# Designing a minibinder against a DUF5615 domain, side chain by side chain

A tryptophan, with an isoleucine, a glutamate and an arginine for company, was the landmark of this site on the DUF5615 domain-containing protein from Betaproteobacteria. The binder was a 70-residue miniprotein, and a script made each set of edits to the running best. All structures and binding changes here were a model's predictions for each variant, not measurements.

Target sequence: MRLLVDNQLPAALARWLSSKQLCAAHVTDVGLADASDSEIWRHAREESLVIVTKDDDFRILANHQRSIPPQVVWVRLGNCRKQALFTAFDSVLPQLIEALEAGESIVEIR

Starting binder: QEEEEEKLRWYMIIIRIEAEGKYYELVIWRFITLKEAKEILKNPNVHALVPVEEGEWPENYGEDYEVLKQ

Modelled complex:
Amino acid sequence: MRLLVDNQLPAALARWLSSKQLCAAHVTDVGLADASDSEIWRHAREESLVIVTKDDDFRILANHQRSIPPQVVWVRLGNCRKQALFTAFDSVLPQLIEALEAGESIVEIR
Amino acid sequence: QEEEEEKLRWYMIIIRIEAEGKYYELVIWRFITLKEAKEILKNPNVHALVPVEEGEWPENYGEDYEVLKQ
Repeated sequence: MRLLVDNQLPAALARWLSSKQLCAAHVTDVGLADASDSEIWRHAREESLVIVTKDDDFRILANHQRSIPPQVVWVRLGNCRKQALFTAFDSVLPQLIEALEAGESIVEIR
Repeated sequence: QEEEEEKLRWYMIIIRIEAEGKYYELVIWRFITLKEAKEILKNPNVHALVPVEEGEWPENYGEDYEVLKQ
């Protein structure tokens, strides 16, 4: 699986995920920093990516399509500092990986 | 009775993880039978399953939804 972290989440999250032996990039790493949601969705579909986002719009798109790729990890932790974000991901990481490998279209973290 | 167990419904599946005195939840959404839902509930990490309508993703399920718990 390959993860693409959206603009509303820090690039440091992509680096943190990579430190956990996951293939992760931020939209700024792939020239999509100014891309629309439609462009990011199309890219993720073409590249078979998992979009990691705080944005409800990607969850809505995934709910309409109901097939993968792409998959969506919907982060609903509210306003939190980077360390709290990393702690949350670290806590759920085994279950998150399992859900994504099972082909879940949407995984919400809250 | 057995036919109800084989009936397909949409479920929100709520997985609760405790870490450092806090709880985090993973929520996934599956179209499965009641029999499969009951098997998923046997997993100790699964907090609840909530039958929902197609396309429905409630932020809050406590009042207007049937909730399956262990």

In the starting complex, the binder's strand 2 paired with a target strand, its Glu25 and Val27 making backbone hydrogen bonds to target Arg110 and Glu108. Binder Leu26 lay between that target strand and a helix, while binder Trp57 reached from a loop to the landmark, target Trp74.

## The binder's strands and the loop facing target Arg76

The first mutant changed Glu20 to Lys, Glu25 to Ile and Ile28 to Leu. Predicted affinity was about unchanged. On strand 2, Ile25 kept the backbone bond to target Arg110, which needed no help from an acidic side chain. Leu28 still lay against target Glu104 and Val107 and also reached Ala99. Meanwhile, loop position 20 lost its faint contact with target Thr87, and binder Gly55 lost its hydrogen bond to target Asn63. None of the edits was kept.

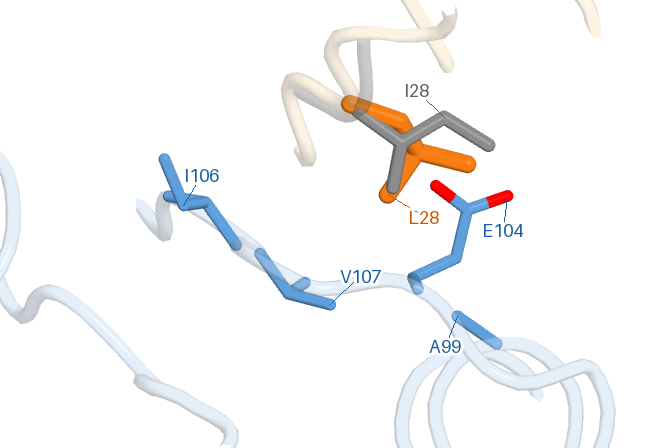
Ile28 to Leu beside target Ala99, Glu104, Ile106 and Val107, with the old side chain in gray, the new one in orange and the target's residues in blue. Each close-up shows one of several predicted models, with close polar atoms joined by dashes; the text goes by what most predictions agree on, which may be fewer bonds.

The binder bearing Glu18 to Lys was predicted to stick about as well as the running best. This strand 1 position had no lasting contact with the target under either charge, and the starting design stayed in place.

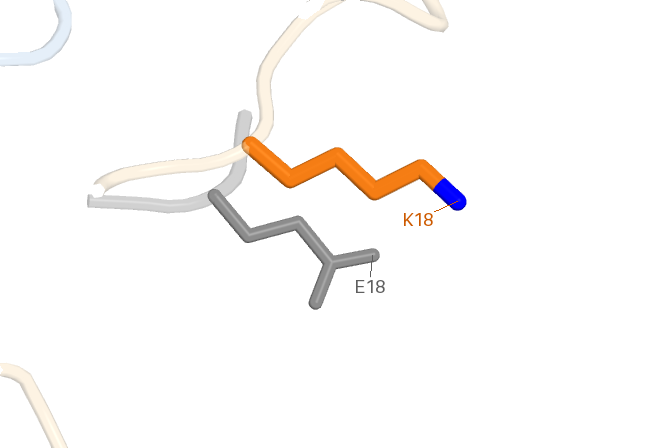
Glu18 to Lys, with no target residue near enough to draw.

Next came Ile14 to Val, Glu54 to Lys and Glu59 to Val. By the model's reckoning, this was about as good a binder as the running best. Positions 14 and 54 did not engage the target before or after. Loop residue Glu59 had made a salt bridge to target Arg76 and a backbone hydrogen bond to Arg110, whereas valine only grazed both. Binder Glu25 newly leaned on target Arg110, perhaps offsetting the loss. The edits were dropped.

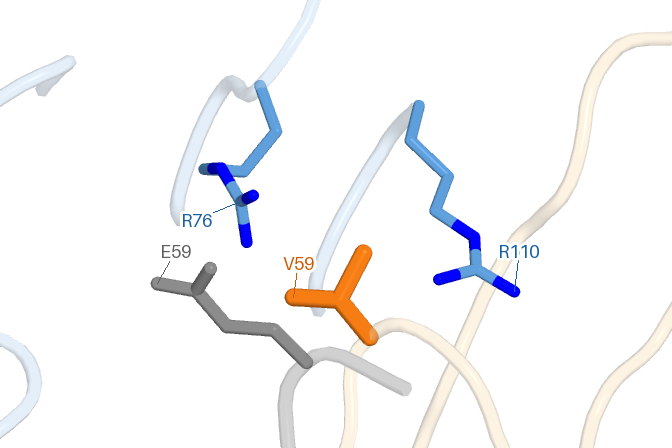
Glu59 to Val with target Arg76 and Arg110.

In the predictions, Ile15 to Leu, Glu25 to Gln and Glu59 to Tyr together appeared neutral. Tyr59 gave up the salt bridge but rested against target Arg76 and Arg110, a common arrangement for an aromatic ring. Gln25 preserved the strand pairing, position 15 lost a marginal contact with target Gln95, and binder Gly55 lost its bond to target Asn63. The starting design remained the running best.

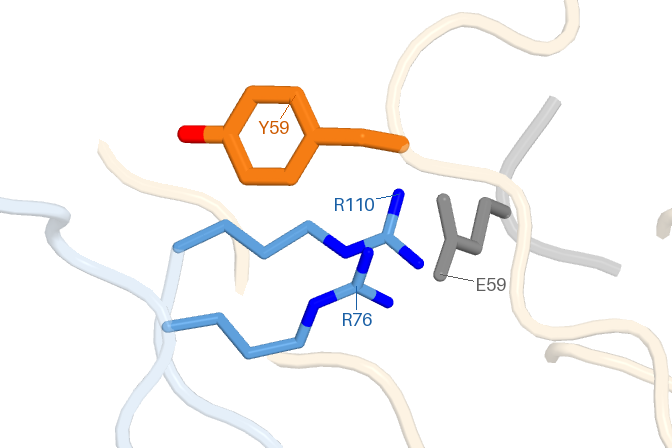
Glu59 to Tyr with target Arg76 and Arg110.

## Around target Asn63 and Arg66

The mutant combining Glu6 to Leu, Glu18 to Lys and Trp29 to Arg showed better predicted binding and became the running best. On strand 2, Trp29 had rested against target Asn63 and Arg66. Arginine instead hydrogen-bonded to Asn63, plausibly a better match for this polar patch. Farther off, binder Glu20 and Tyr24 settled onto target Thr87, while binder Ile17 left target Gln95 and Tyr24 left target Ser91.

Position 6, in helix 1, and position 18 made no steady target contact, and Lys18 alone had been neutral. That made Arg29 a reasonable candidate for the gain, but it was never tried by itself. All three edits went forward.

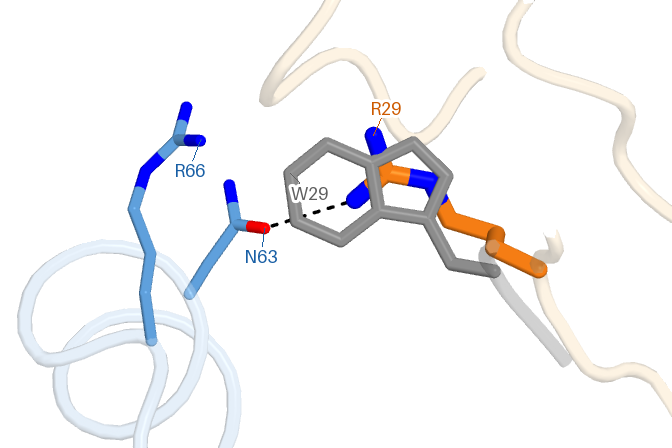
Trp29 to Arg with target Asn63 and Arg66.

Glu54 to Tyr came out roughly level with the running best in the model and was not kept. In the updated design, this loop glutamate formed a salt bridge with target Arg66. Tyrosine replaced that with a hydrogen bond to the backbone of target Asn63, apparently an even trade.

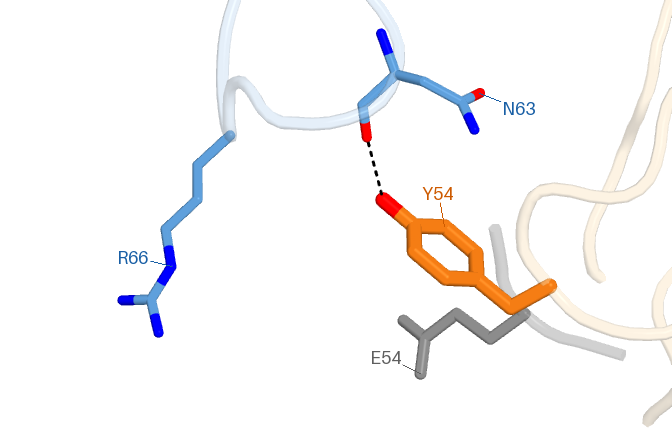
Glu54 to Tyr with target Asn63 and Arg66.

## Strand 2 against target Val107 and the adjoining helix

After Ile28 to Pro, predicted affinity was sharply reduced, and the edit was discarded. Proline kept the contact with target Glu104 but lost Val107. Hydrogen bonds also vanished from binder Arg29 and Gly55 to target Asn63, and from binder Trp57 to target Glu108. Proline lacks a backbone NH and fits poorly in a strand, so distortion probably spread beyond the edited position.

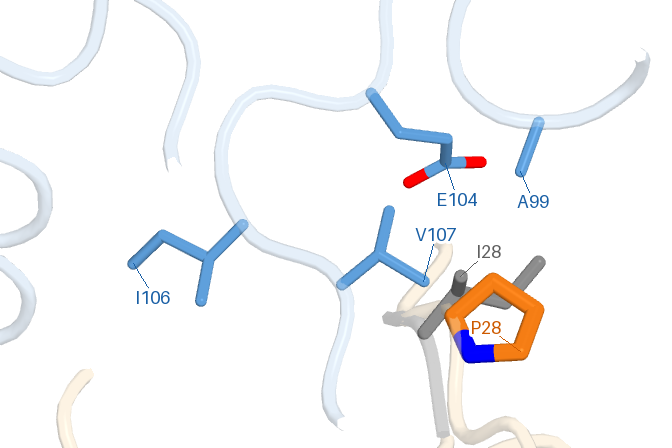
Ile28 to Pro with target Ala99, Glu104, Ile106 and Val107.

The binder bearing Leu26 to His, Ile28 to Met and Arg29 to Gln was predicted to stick far worse than the running best. His26 touched the same target residues as leucine had (Val92, Gln95, Leu96 and Val107), but it put a polar ring into a mostly hydrophobic pocket. Met28 exchanged target Val107 for Ala99, and Gln29 lost the hydrogen bond to target Asn63. Any of these could have contributed, and none was kept.

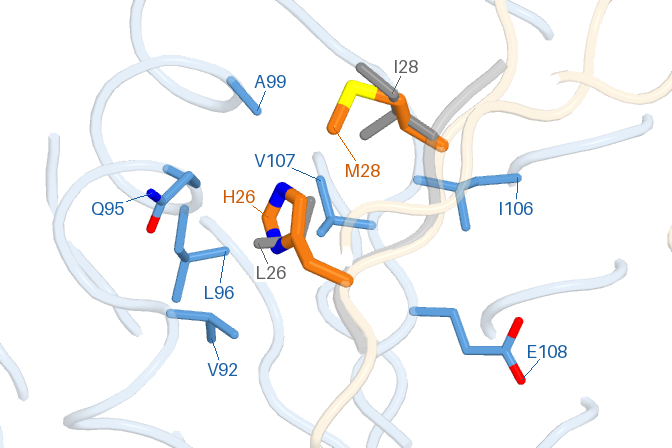
Leu26 to His and Ile28 to Met, with target residues including Val92, Gln95, Leu96, Ala99 and Val107.

By the model's reckoning, the Val52 to Ile mutant was a stronger binder than the running best, which it replaced. Neither side chain made steady contact with the target, so the contacts did not explain the gain. The extra methyl group may have helped to seat the binder's own loop.

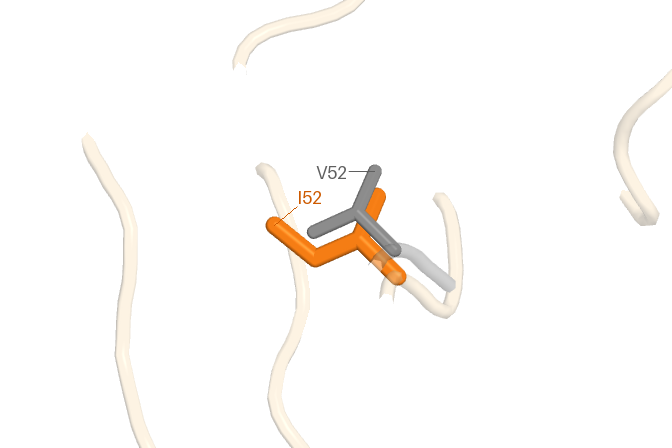
Val52 to Ile, with no target residue close enough to be shown.

Leu26 to Tyr appeared to compromise predicted binding severely and was rejected. Tyrosine still met target Val92, Gln95 and Val107 but no longer Leu96, and binder Ile15 came away from target Gln95. Since this edit came alone, it suggested that the pocket suited a branched aliphatic side chain better than a large, flat one with a polar tip.

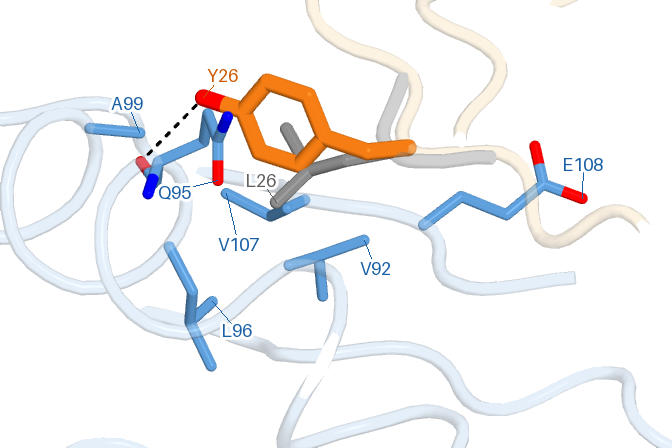
Leu26 to Tyr among target Val92, Gln95, Leu96, Ala99, Val107 and Glu108.

The mutant with Ala19 to Asp, Leu26 to Lys and Glu59 to Pro showed much poorer predicted binding and was set aside. The model could not place it reliably on the target, leaving no new contacts to interpret. A charge in the leucine's pocket was an obvious suspect. However, Asp19 also added charge near target Thr87 and Ser91, and Pro59 constrained the loop while removing the partner of target Arg76.

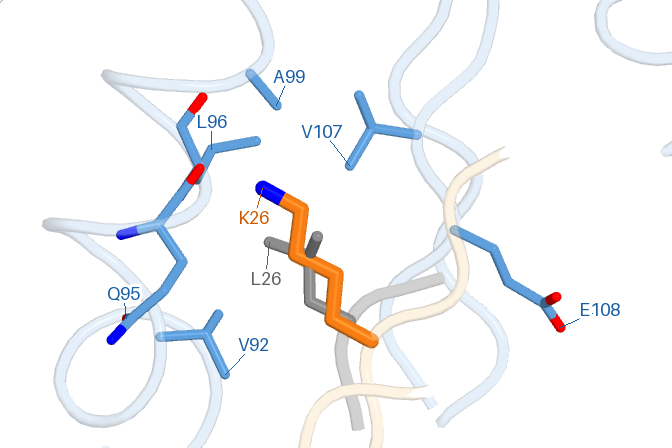
Leu26 to Lys, overlaid on the earlier design's pose, with target residues including Val92, Gln95, Leu96 and Val107.

## The loop over target Trp74

Glu59 to Ala, on its own, was computed to be about level with the running best. Alanine lost the salt bridge to target Arg76 and only brushed target Arg110. That bridge seemed to be worth little, as is often true of ion pairs open to water. Glutamate was retained.

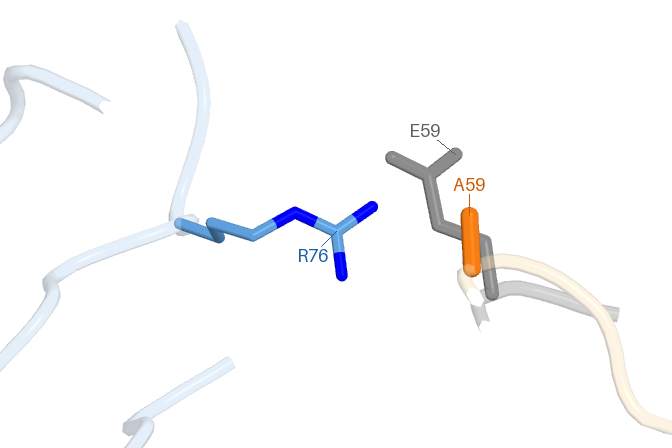
Glu59 to Ala beside target Arg76.

Predicted affinity after Trp57 to Gln was greatly reduced, so tryptophan stayed. It had lain against target Arg59, Trp74, Ile106 and Glu108 and hydrogen-bonded to Glu108. Of these partners, glutamine kept only Arg59. Binder Arg29 also lost its bond to target Asn63, and a new contact between binder Glu25 and target Arg110 evidently did not compensate.

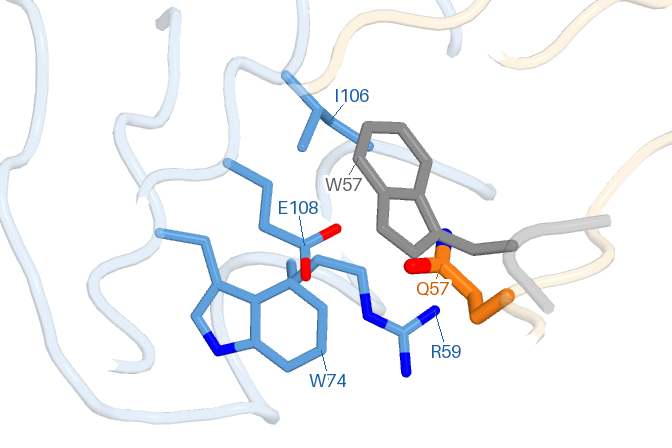
Trp57 to Gln with target Arg59, Trp74, Ile106 and Glu108.

The binder bearing Trp57 to Ala was predicted to stick about as well as the running best. Lost bulk alone therefore could not explain the glutamine result. Alanine touched target Arg59 and Trp74, and its backbone hydrogen-bonded to target Arg76. Binder Arg29 switched from target Asn63 to a salt bridge with Glu108, despite coming near the like-charged Arg76. Binder Tyr24 lost target Leu77, and binder Glu25 traded its salt bridge to target Arg110 for simple packing. The small side chain may have allowed a compensating rearrangement that glutamine did not. The edit was not carried forward.

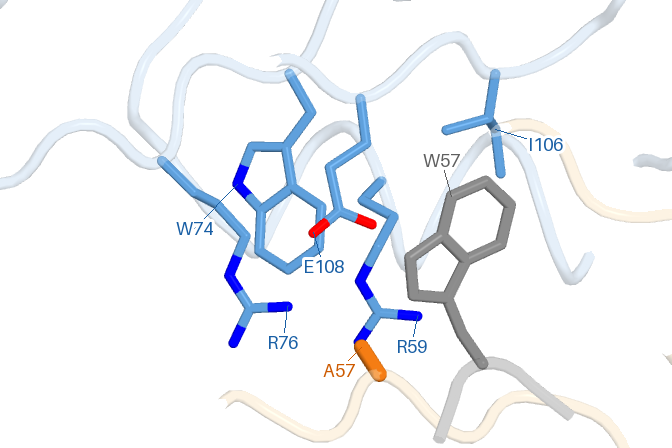
Trp57 to Ala with target Arg59, Trp74, Arg76, Ile106 and Glu108.

## Target Arg110 and the helix around Ser91

Val27 to Tyr, Ile28 to Thr and Arg29 to Lys gave, by the model's reckoning, a weaker binder than the running best. All three positions kept their partners, and Tyr27 even added a hydrogen bond to target Arg110. Other contacts were reshuffled, with gains such as binder Tyr24 on target Ser91. However, binder Glu20 and Tyr24 left target Thr87, and binder Glu25 lost its salt bridge to target Arg110. That loss, or a polar threonine against target Val107, may have mattered. The edits were dropped.

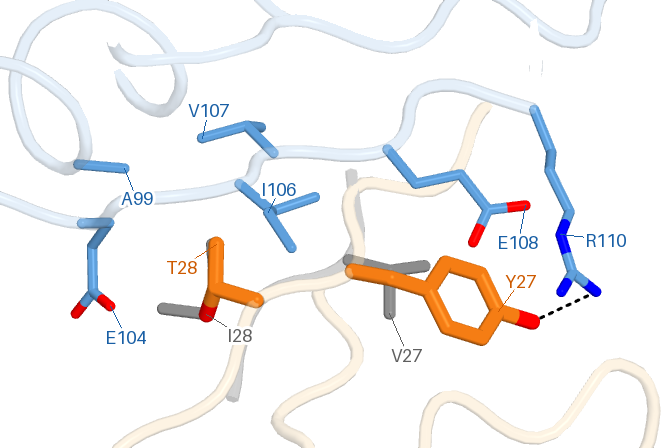
Val27 to Tyr and Ile28 to Thr, with target residues including Glu104, Val107, Glu108 and Arg110.

Glu25 to Leu appeared to compromise modelled binding and was not kept. The backbone bond to target Arg110 survived, but leucine could only rest against the arginine where glutamate had paired with its charge. Binder Val27 also lost touch with that arginine, and contacts along the target helix shifted. Ile and Gln had been tolerated at position 25, though alongside other edits and in the starting design, which lacked this salt bridge. The acid may have mattered only once the bridge had formed.

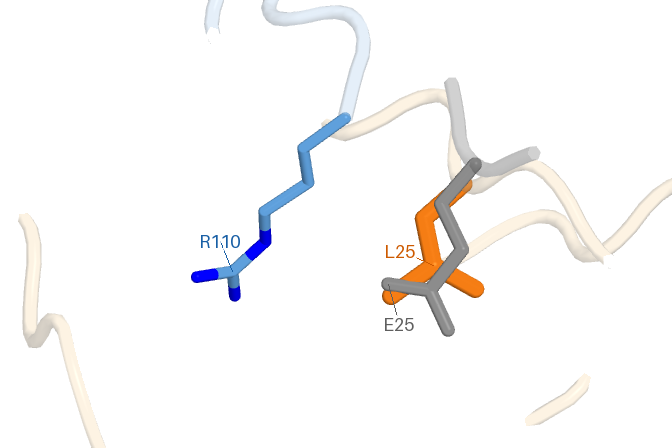
Glu25 to Leu beside target Arg110.

The mutant with Ile17 to Arg, Glu20 to Asp and Glu54 to Asp showed essentially unchanged predicted binding. From strand 1, Arg17 kept the contact with target Ser91, hydrogen-bonded to its backbone and reached target Val92, its long chain perhaps standing in for isoleucine. The shorter Asp20 scarcely reached target Thr87, while Asp54 retained the salt bridge to target Arg66. The running best stood.

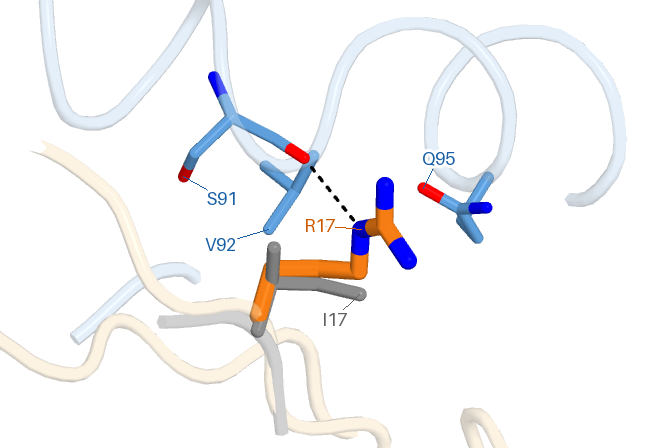
Ile17 to Arg with target Ser91, Val92 and Gln95.

Leu26 to Asp, Gly55 to Tyr and Glu59 to Arg together came out far behind the running best in the prediction and were discarded. No trustworthy bound arrangement emerged. Burying a carboxylate in the leucine's pocket would likely have been costly. Tyrosine may also have disturbed the loop where Gly55 bonded to target Asn63, and binder Arg59 would have faced a like charge in target Arg76.

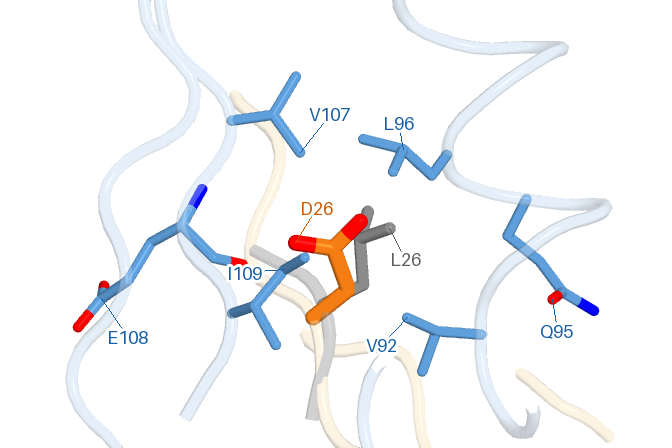
Leu26 to Asp, overlaid on the earlier design's pose, with target residues including Val92, Leu96, Val107 and Ile109.

After Ile17 to Gln, Tyr24 to Glu and Glu54 to Asp, predicted affinity was much reduced, and the edits were rejected. On strand 2, Tyr24 had covered target Leu77, Thr87 and Ala88, whereas glutamate met Ala88 and Ser91. Gln17 extended its contacts from target Ser91 to Val92 and Gln95, and Asp54 kept its salt bridge. Since Asp54 and a polar residue at 17 had appeared in a neutral mutant, swapping the ring for a charge was the likeliest cause, though it was never isolated.

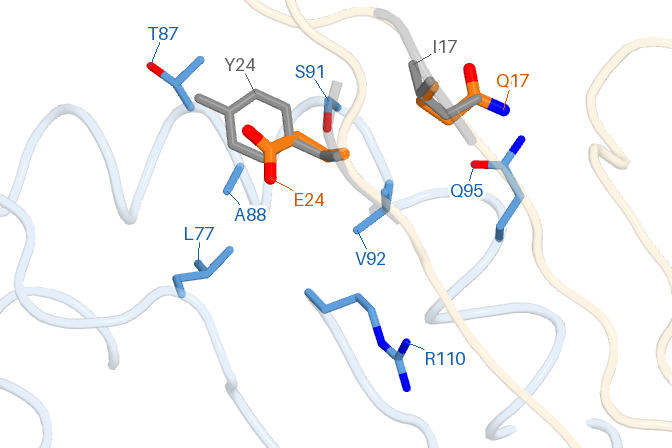
Tyr24 to Glu and Ile17 to Gln, with target residues including Leu77, Thr87, Ala88, Ser91, Val92 and Gln95.

## The whole interface

The best design overall carried Glu6 to Leu, Glu18 to Lys, Trp29 to Arg and Val52 to Ile, and it was predicted to bind far better than the start.

Final binder: QEEEELKLRWYMIIIRIKAEGKYYELVIRRFITLKEAKEILKNPNVHALVPIEEGEWPENYGEDYEVLKQ

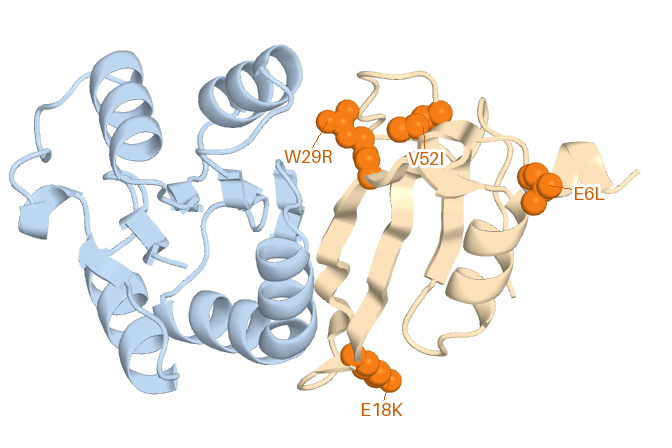
The final complex, with the target in pale blue, the binder in pale orange and the side chains that differ from the start as orange spheres.

The predictions favored a binder strand paired with target Glu108 and Arg110, presenting Leu26 to the pocket of target Val92, Gln95, Leu96 and Val107. Every mutant with a ring or a charge at 26 fared far worse, although only tyrosine was tried alone. Binder position 28 suited Ile or Leu against target Val107, and proline was the clear thing to avoid. Glutamate was preferred over leucine at 25, where it could bridge to target Arg110. With less certainty, the predictions also favored tyrosine over an acid at 24, and an arginine at 29 able to hydrogen-bond to target Asn63.

In the binder's loop, the predictions preferred Ile to Val at 52 despite its lack of target contact. Trp57 covered the patch around target Trp74, where alanine was tolerated with rearranged contacts but glutamine was not. Binder positions 54 and 59 were more forgiving, and each could give up its salt bridge at little predicted cost.